Q: The target is a bacterial DUF4242 domain-containing protein, possibly a single domain of it: MPTYVIEREINGIGDSSAEQLKAISQSSCNVLNKFGSDIKWNHSYVTGDKIYCVYDAPSEELIREHARQGGFPANSISKVASIISPATAE

The starting minibinder, 83 residues long, is: SNPAFDEAVLSYKYAEEEKDPKQKRRFFIMTFRNLLQIANKNGLARLGGGIRFKDIFKMSAAEIRRNAKILIDALDVELKKLQ

Co-folded model of the target and the binder:
Amino acid sequence: MPTYVIEREINGIGDSSAEQLKAISQSSCNVLNKFGSDIKWNHSYVTGDKIYCVYDAPSEELIREHARQGGFPANSISKVASIISPATAE
Amino acid sequence: SNPAFDEAVLSYKYAEEEKDPKQKRRFFIMTFRNLLQIANKNGLARLGGGIRFKDIFKMSAAEIRRNAKILIDALDVELKKLQ
């Protein structure tokens, strides 16, 4: 199943409390339950004003529908072509 | 058109359809926060009525729903002027 990186522009998200991040995560998980095994949330990187989410999904459209249902912005959705690391240099 | 705004309007409709009150409130929070960000990015921050992102978590679901609808209607008008 393809992997995608989603950029979500959320002003001030990096200053969120643990309670606020828990609520956001619970909302995302609630929406994910409606999709079953068709979407997998791997993890997200929360920066100052942006979240970078890493999802497995069969299509970009399913990722956009998850975002619509949860109220999350999906400012950019990029399909992962490959992953490189220091190991790739060997 | 403004794709981010169009998507946020769909999110508002989904929040209205949610039957669990706790989840409904959470969806309205996220949707309203998104709409405020869209307003800010387009130079329309005044349409947010001075409501800060941190204040949203203290609002009732009914207050958030009402303010989100007002903001949607205002953005619909003002974003068309930027086209």
């Amino acid at each position: 199943m393809p992997t995608y990186v989603i950029e979500r522009e959320i002003n001030g998200i990096g200053d969120s409390s643990a309670e606020q991040l828990k609520a956001i995560s619970q909302s995302s998980c609630n929406v994910l339950n409606k999709f079953g095994s068709d979407i997998k949330w791997n993890h997200s990187y929360v920066t100052g004003d942006k979240i970078y989410c890493v999802y497995d999904a069969p299509s970009e459209e399913l990722i956009r529908e998850h975002a619509r249902q949860g109220g999350f912005p999906a400012n950019s959705i990029s399909k992962v072509a490959s992953i490189i690391s220091p190991a790739t240099a060997e | 058109s403004n794709p981010a705004f169009d998507e946020a309007v769909l999110s508002y409709k989904y929040a209205e359809e949610e039957k669990d009150p706790k989840q409904k409130r959470r969806f309205f929070i996220m949707t309203f926060r998104n709409l405020l960000q869209i307003a800010n990015k387009n130079g329309l921050a005044r349409l947010g009525g001075g409501i800060r992102f941190k204040d949203i978590f203290k609002m009732s679901a009914a207050e958030i729903r009402r303010n989100a609808k007002i903001l949607i209607d205002a953005l619909d008008v003002e974003l068309k002027k930027l086209q």

Where do they meet?

A: Binder helix 1 lies against target E65, R68 and Q69. Helix 2 reaches target Q26, N30 and V31, the stretch from G70 to P73, and E9 to N11. These structures and every binding outcome are predictions, with no experimental measurements behind them.

Q: Is the binder worse after L10Y?

A: Yes, it is predicted to bind worse. Binder L10, in helix 1, rests against target R68, and tyrosine does the same. The larger ring finds no new partner, though the contacts do not explain the loss.

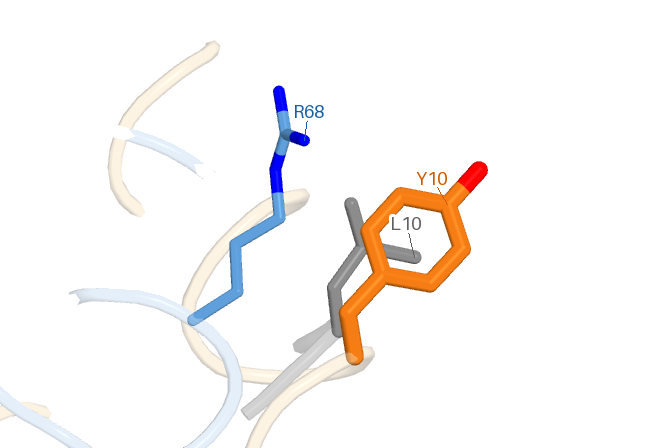
Binder swap L10Y beside target R68, with the old side chain gray, the new one orange and the target blue. Dashes in these pictures mark polar contacts in a single prediction; the text follows the consensus of the predictions, so the two can differ.

Q: In what direction, if any, does E7W move binding?

A: Sharply downward, in the prediction. Binder E7, in helix 1, lies against target R68 and forms a salt bridge with it. Tryptophan trades that negative charge for bulk, and the mutant has no reliable bound arrangement.

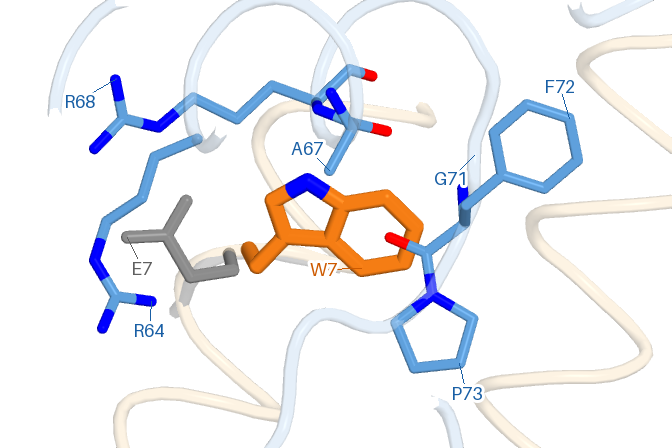
E7W laid onto the parent's pose, near target R64, A67, R68 and F72.

Q: Does Q23R tend to improve or spoil binding?

A: It is expected to spoil it badly. Binder Q23, in helix 2, touches target N30. A longer, positive side chain may not fit there, but the mutant cannot be placed with confidence, so the cause is uncertain.

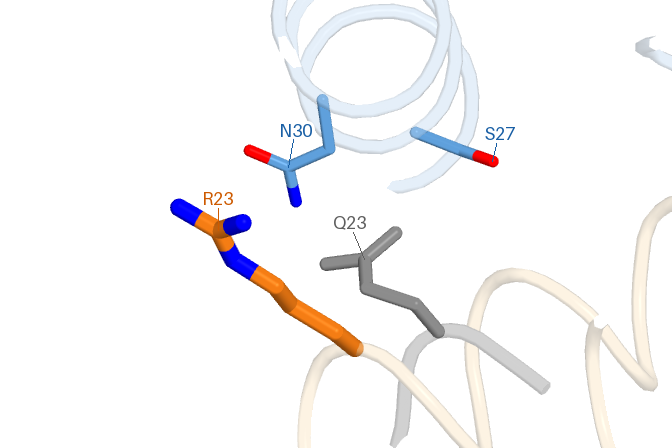
Q23R with target S27 and N30.

Q: Is the binder worse with M30S and R33P together?

A: Yes, predicted binding is far worse. In helix 2, binder M30 sits against target G71 and F72, while R33 touches target I10 and hydrogen-bonds to the N11 backbone. The mutant's placement is unreliable. Serine removes hydrophobic surface and proline tends to break helices, so either could be responsible.

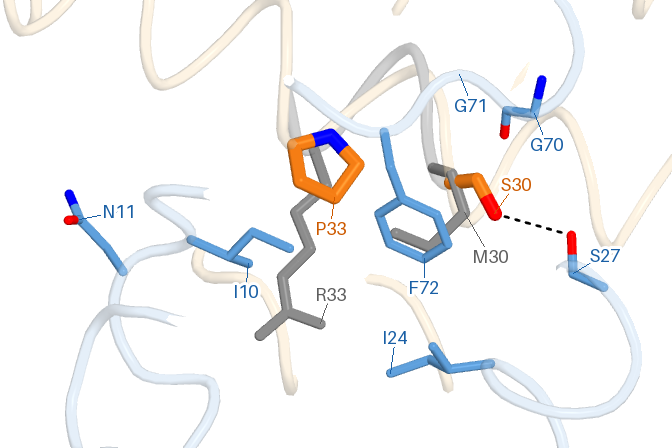
M30S and R33P near target I10, N11, G71 and F72.

Q: Which way, if any, does F27I move binding?

A: Strongly upward, as modelled, and this mutant becomes the parent sequence for further swaps. Binder F27, in helix 2, touches target V31 and G70; isoleucine keeps only G70. Meanwhile, binder Q23 and R26 both settle against target S27, and Q23 hydrogen-bonds to its backbone. The smaller side chain may let the helix seat better.

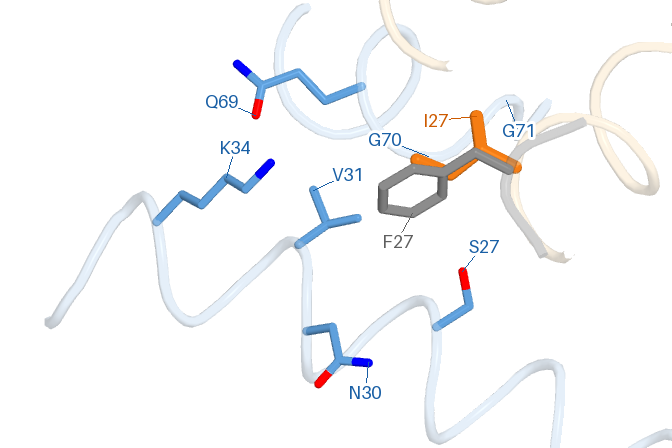
F27I among target S27, N30, V31 and G70.

Q: Does R26Q improve or spoil binding?

A: It improves predicted binding and joins F27I in the parent sequence. Binder R26, in helix 2, hydrogen-bonds to target Q26 and touches S27. Glutamine gives up that bond and lies against target A23 and S27. Elsewhere, binder M30 gains target I24, while binder Q37 loses its packing against target N11. A shorter, neutral residue may fit this target helix more snugly.

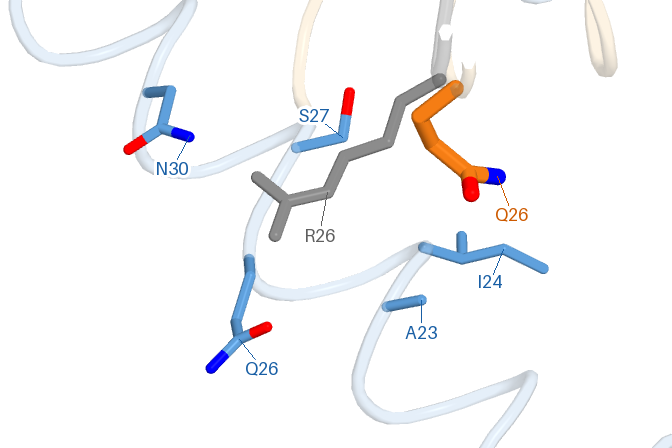
R26Q with target A23, I24, Q26 and S27.

Q: Is Y14Q a worse binder than the parent sequence?

A: Yes, far worse by prediction. Binder Y14, in helix 1, hydrogen-bonds to target E65 and lies across E65, R68 and Q69. Glutamine retains the latter two and bonds to the Q69 backbone, but loses E65. The new bond apparently cannot replace the ring and its hydroxyl.

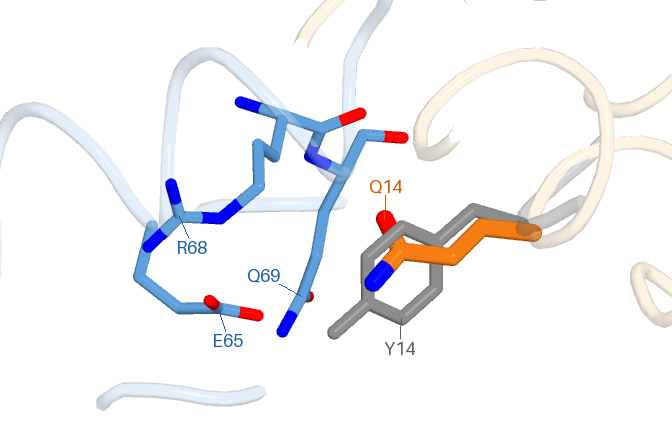
Y14Q with target E65, R68 and Q69.

Q: Where do Y14W and T31S together take binding?

A: Steeply downward, as computed. Tryptophan keeps the hydrogen bond to target E65 and touches R68 and Q69, but no longer packs against E65. Binder position 31, in helix 2, only grazes target G71 with either residue. Binder Q37 gains hydrogen bonds to the target backbone at E9 and N11, without rescuing the mutant. A poorer ring fit is plausible, but neither swap is isolated.

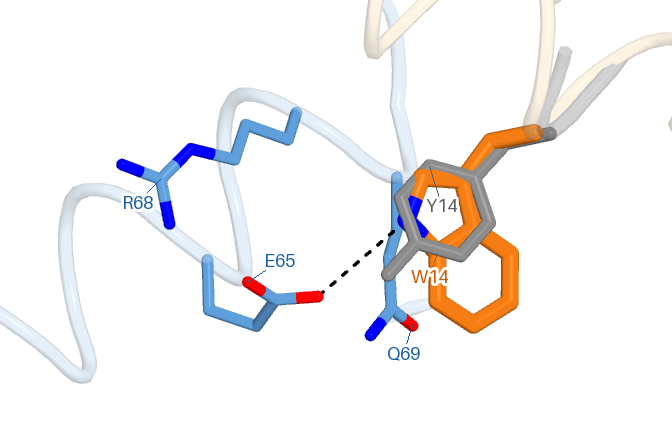
Y14W with target E65, R68 and Q69.

Q: Do E7D and F53L together improve or spoil binding?

A: They are predicted to improve it, and both enter the parent sequence. Aspartate, though shorter, keeps the packing and salt bridge with target R68. In helix 4, binder F53 brushes target N11 and G12, and leucine brushes only N11. These small changes do not explain the gain or show which swap supplies it.

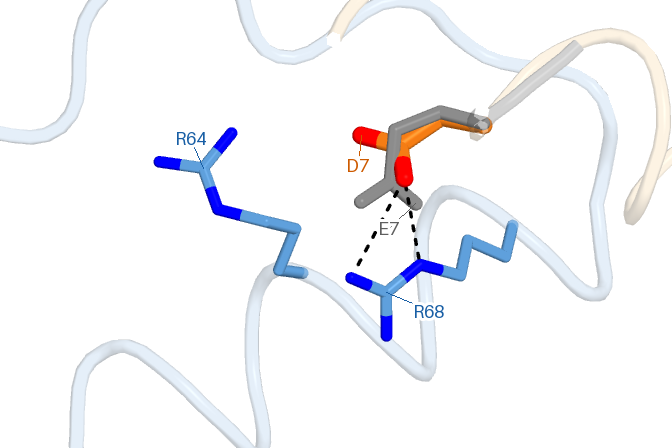
E7D with target R64 and R68.

Q: Is the binder worse after N40R?

A: No, it is expected to bind about the same, so the parent sequence stands. Binder N40, in helix 2, has no consistent partner. Arginine reaches target N11, but this peripheral contact seems to add little.

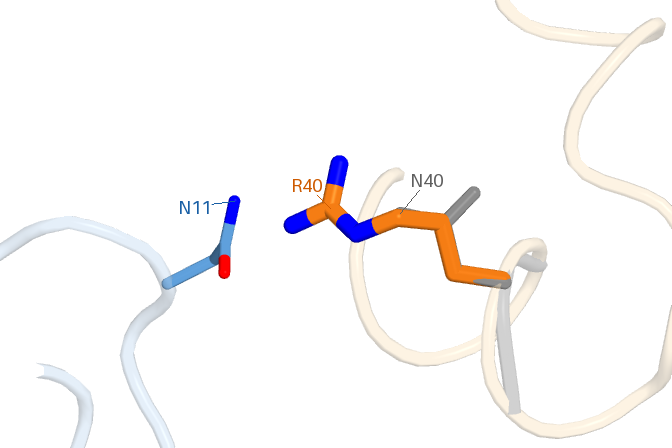
N40R beside target N11.

Q: In what direction, if any, do S11Y and Q37H move binding?

A: Far downward, in the prediction. Binder S11, in helix 1, hydrogen-bonds to the backbone of target R68. Tyrosine instead bonds to the F72 backbone and touches R68 and G71 to P73. Histidine turns binder Q37's faint contact with target E9 and N11 into packing and a hydrogen bond with E9. However, binder D7 and L10 both lose R68, salt bridge included. The bulky tyrosine may dislodge them, although Q37H could contribute.

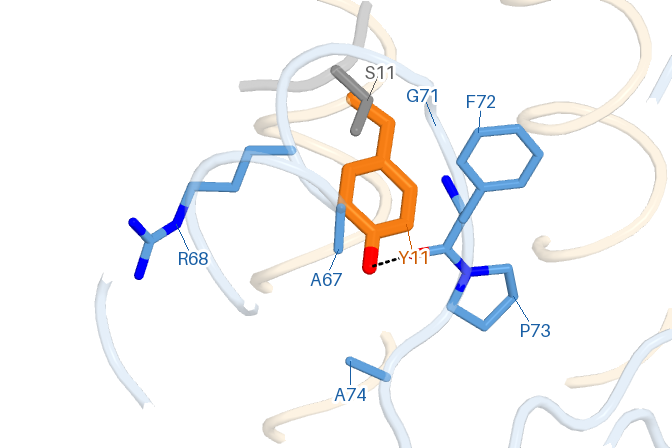
S11Y near target R68, G71, F72 and P73.

Q: Does D7W tend to improve or spoil binding?

A: It spoils predicted binding severely. Tryptophan cannot form binder D7's salt bridge with target R68, and no dependable pose emerges. This echoes E7W, suggesting that the position suits an acid much better than a large neutral ring.

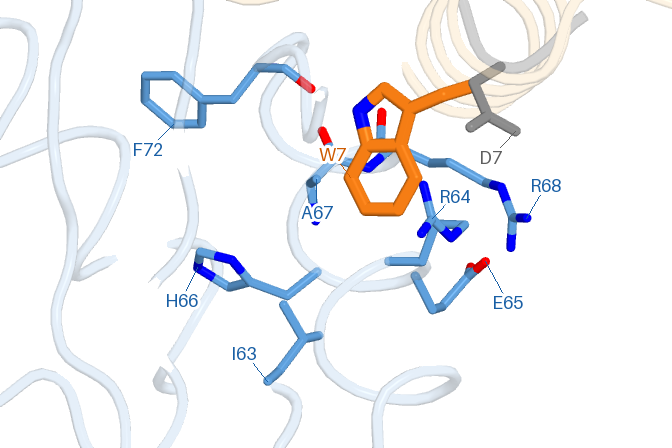
D7W laid onto the parent's pose, near target R64, A67, R68 and F72.

Q: Is the binder worse after Y14L?

A: Yes, it is modelled to bind worse. Leucine still touches target R68 and Q69 but loses E65, and binder L10 slips off R68. Every replacement for Y14 loses the packing against E65, which suggests that tyrosine's shape matters alongside its hydrogen bond.

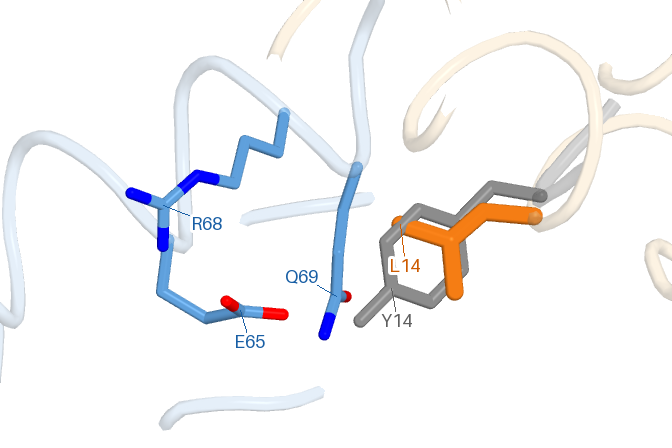
Y14L with target E65, R68 and Q69.

Q: Which way, if any, does I27Y move binding?

A: Downward, by prediction. Tyrosine adds target S27 and V31 to isoleucine's contact with G70, but binder Q23 loses its packing and hydrogen bonds with S27. As with phenylalanine, an aromatic ring here seems to gain contacts at its neighbour's expense.

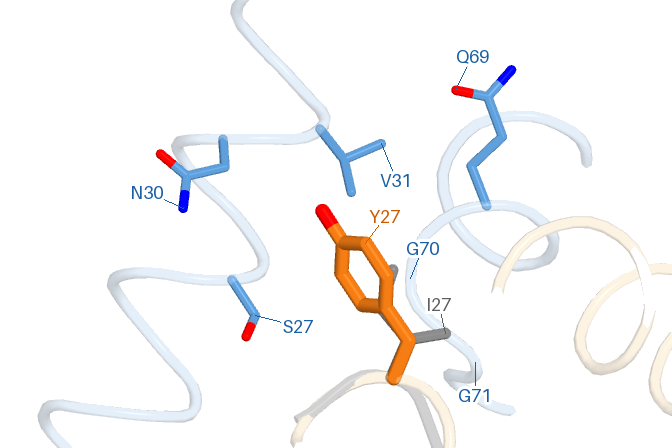
I27Y among target S27, N30, V31 and G70.

Q: Does L53G improve or spoil binding?

A: It seems to do neither in the prediction, and the parent sequence keeps leucine. Binder L53 only skims target N11, and glycine has no lasting contact, while binder R33 picks up target I10. The leucine apparently contributes little to the interface.

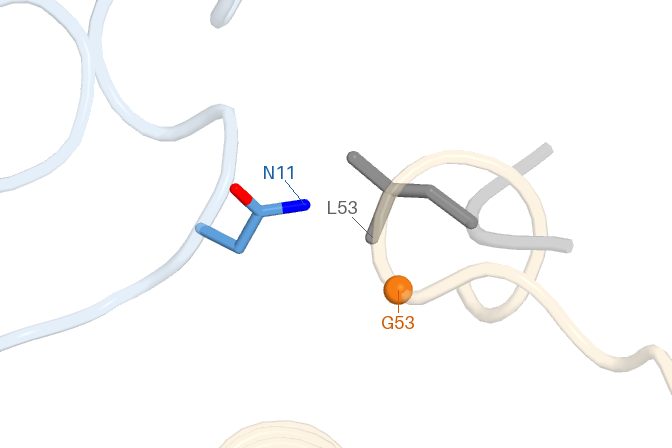
L53G beside target N11.

Q: Is the binder worse after Q37N?

A: No, computed binding is about the same, and the swap is not kept. Binder Q37, in helix 2, lightly touches target E9 and N11; asparagine hydrogen-bonds to N11. Such a bond may merely replace one with water.

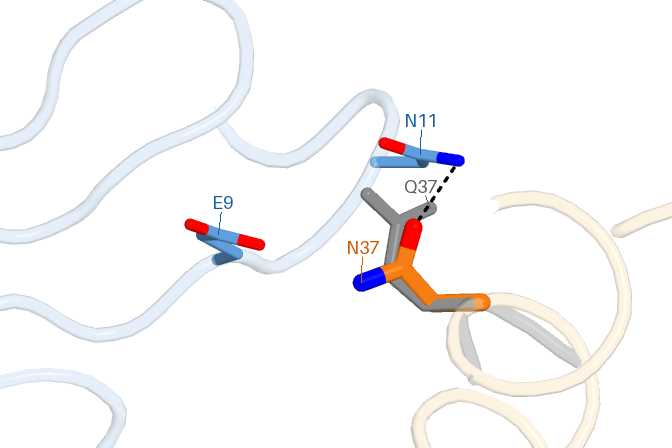
Q37N with target E9 and N11.

Q: In what direction, if any, do K22F and N34E move binding?

A: Predicted binding stays put, as does the parent sequence. In helix 2, phenylalanine trades binder K22's hydrogen bond to target Q26 for packing against target A23 and Q26. Binder N34 rests on target P73, whereas glutamate only grazes P73 and E9. Binder Q37 gains contacts along target E9 to N11, but binder L10 loses target R68 and M30 loses target I24. Gains and losses may cancel.

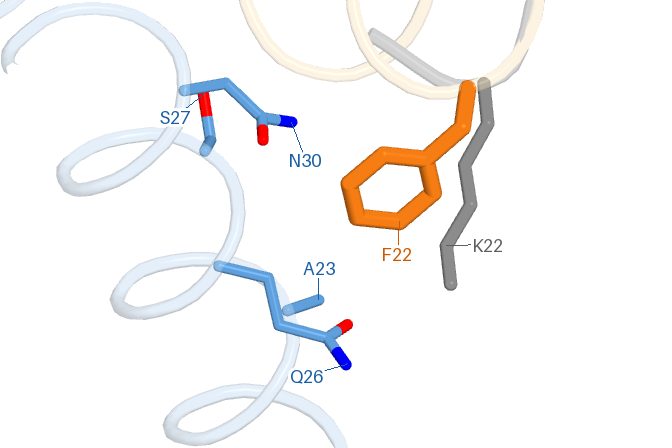
K22F with target A23, Q26, S27 and N30.

Q: Which design comes out best overall?

A: The one carrying E7D, R26Q, F27I and F53L. It is predicted to bind far better than the start, with a confidently modelled interface. Its sequence is: SNPAFDDAVLSYKYAEEEKDPKQKRQIFIMTFRNLLQIANKNGLARLGGGIRLKDIFKMSAAEIRRNAKILIDALDVELKKLQ

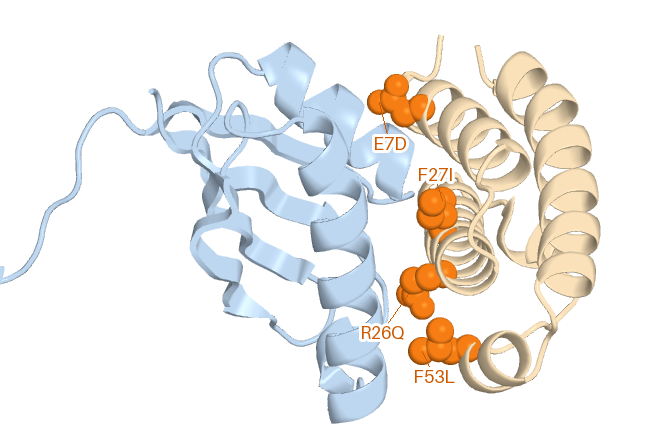
The final complex, with the target pale blue, the binder pale orange and the side chains changed from the start as orange spheres.

Q: What does this target want from a binder?

A: On binder helix 1, the predictions favor a group built around target R68: an acid at 7 for the salt bridge, leucine at 10, a small hydrogen-bonding serine at 11, and tyrosine at 14, which also holds target E65 and Q69.

On helix 2, they favor glutamines at 23 and 26 against target S27, and a compact isoleucine at 27 against G70. Binder M30 supplies hydrophobic contact with target I10, I24, G71 and F72, and R33 bonds to the target's N11 backbone, though these two are only swapped together. Binder E18 and K41 form salt bridges with target K34 and E9, and binder F57 touches target Q20, all untested by swaps.

Binder positions 37, 40 and 53 appear more tolerant. The predictions argue against aromatic rings at 7, 10, 27 and probably 11, arginine at 23, replacing Y14, and probably proline within helix 2. They favor preserving neighbouring contacts over simply adding more.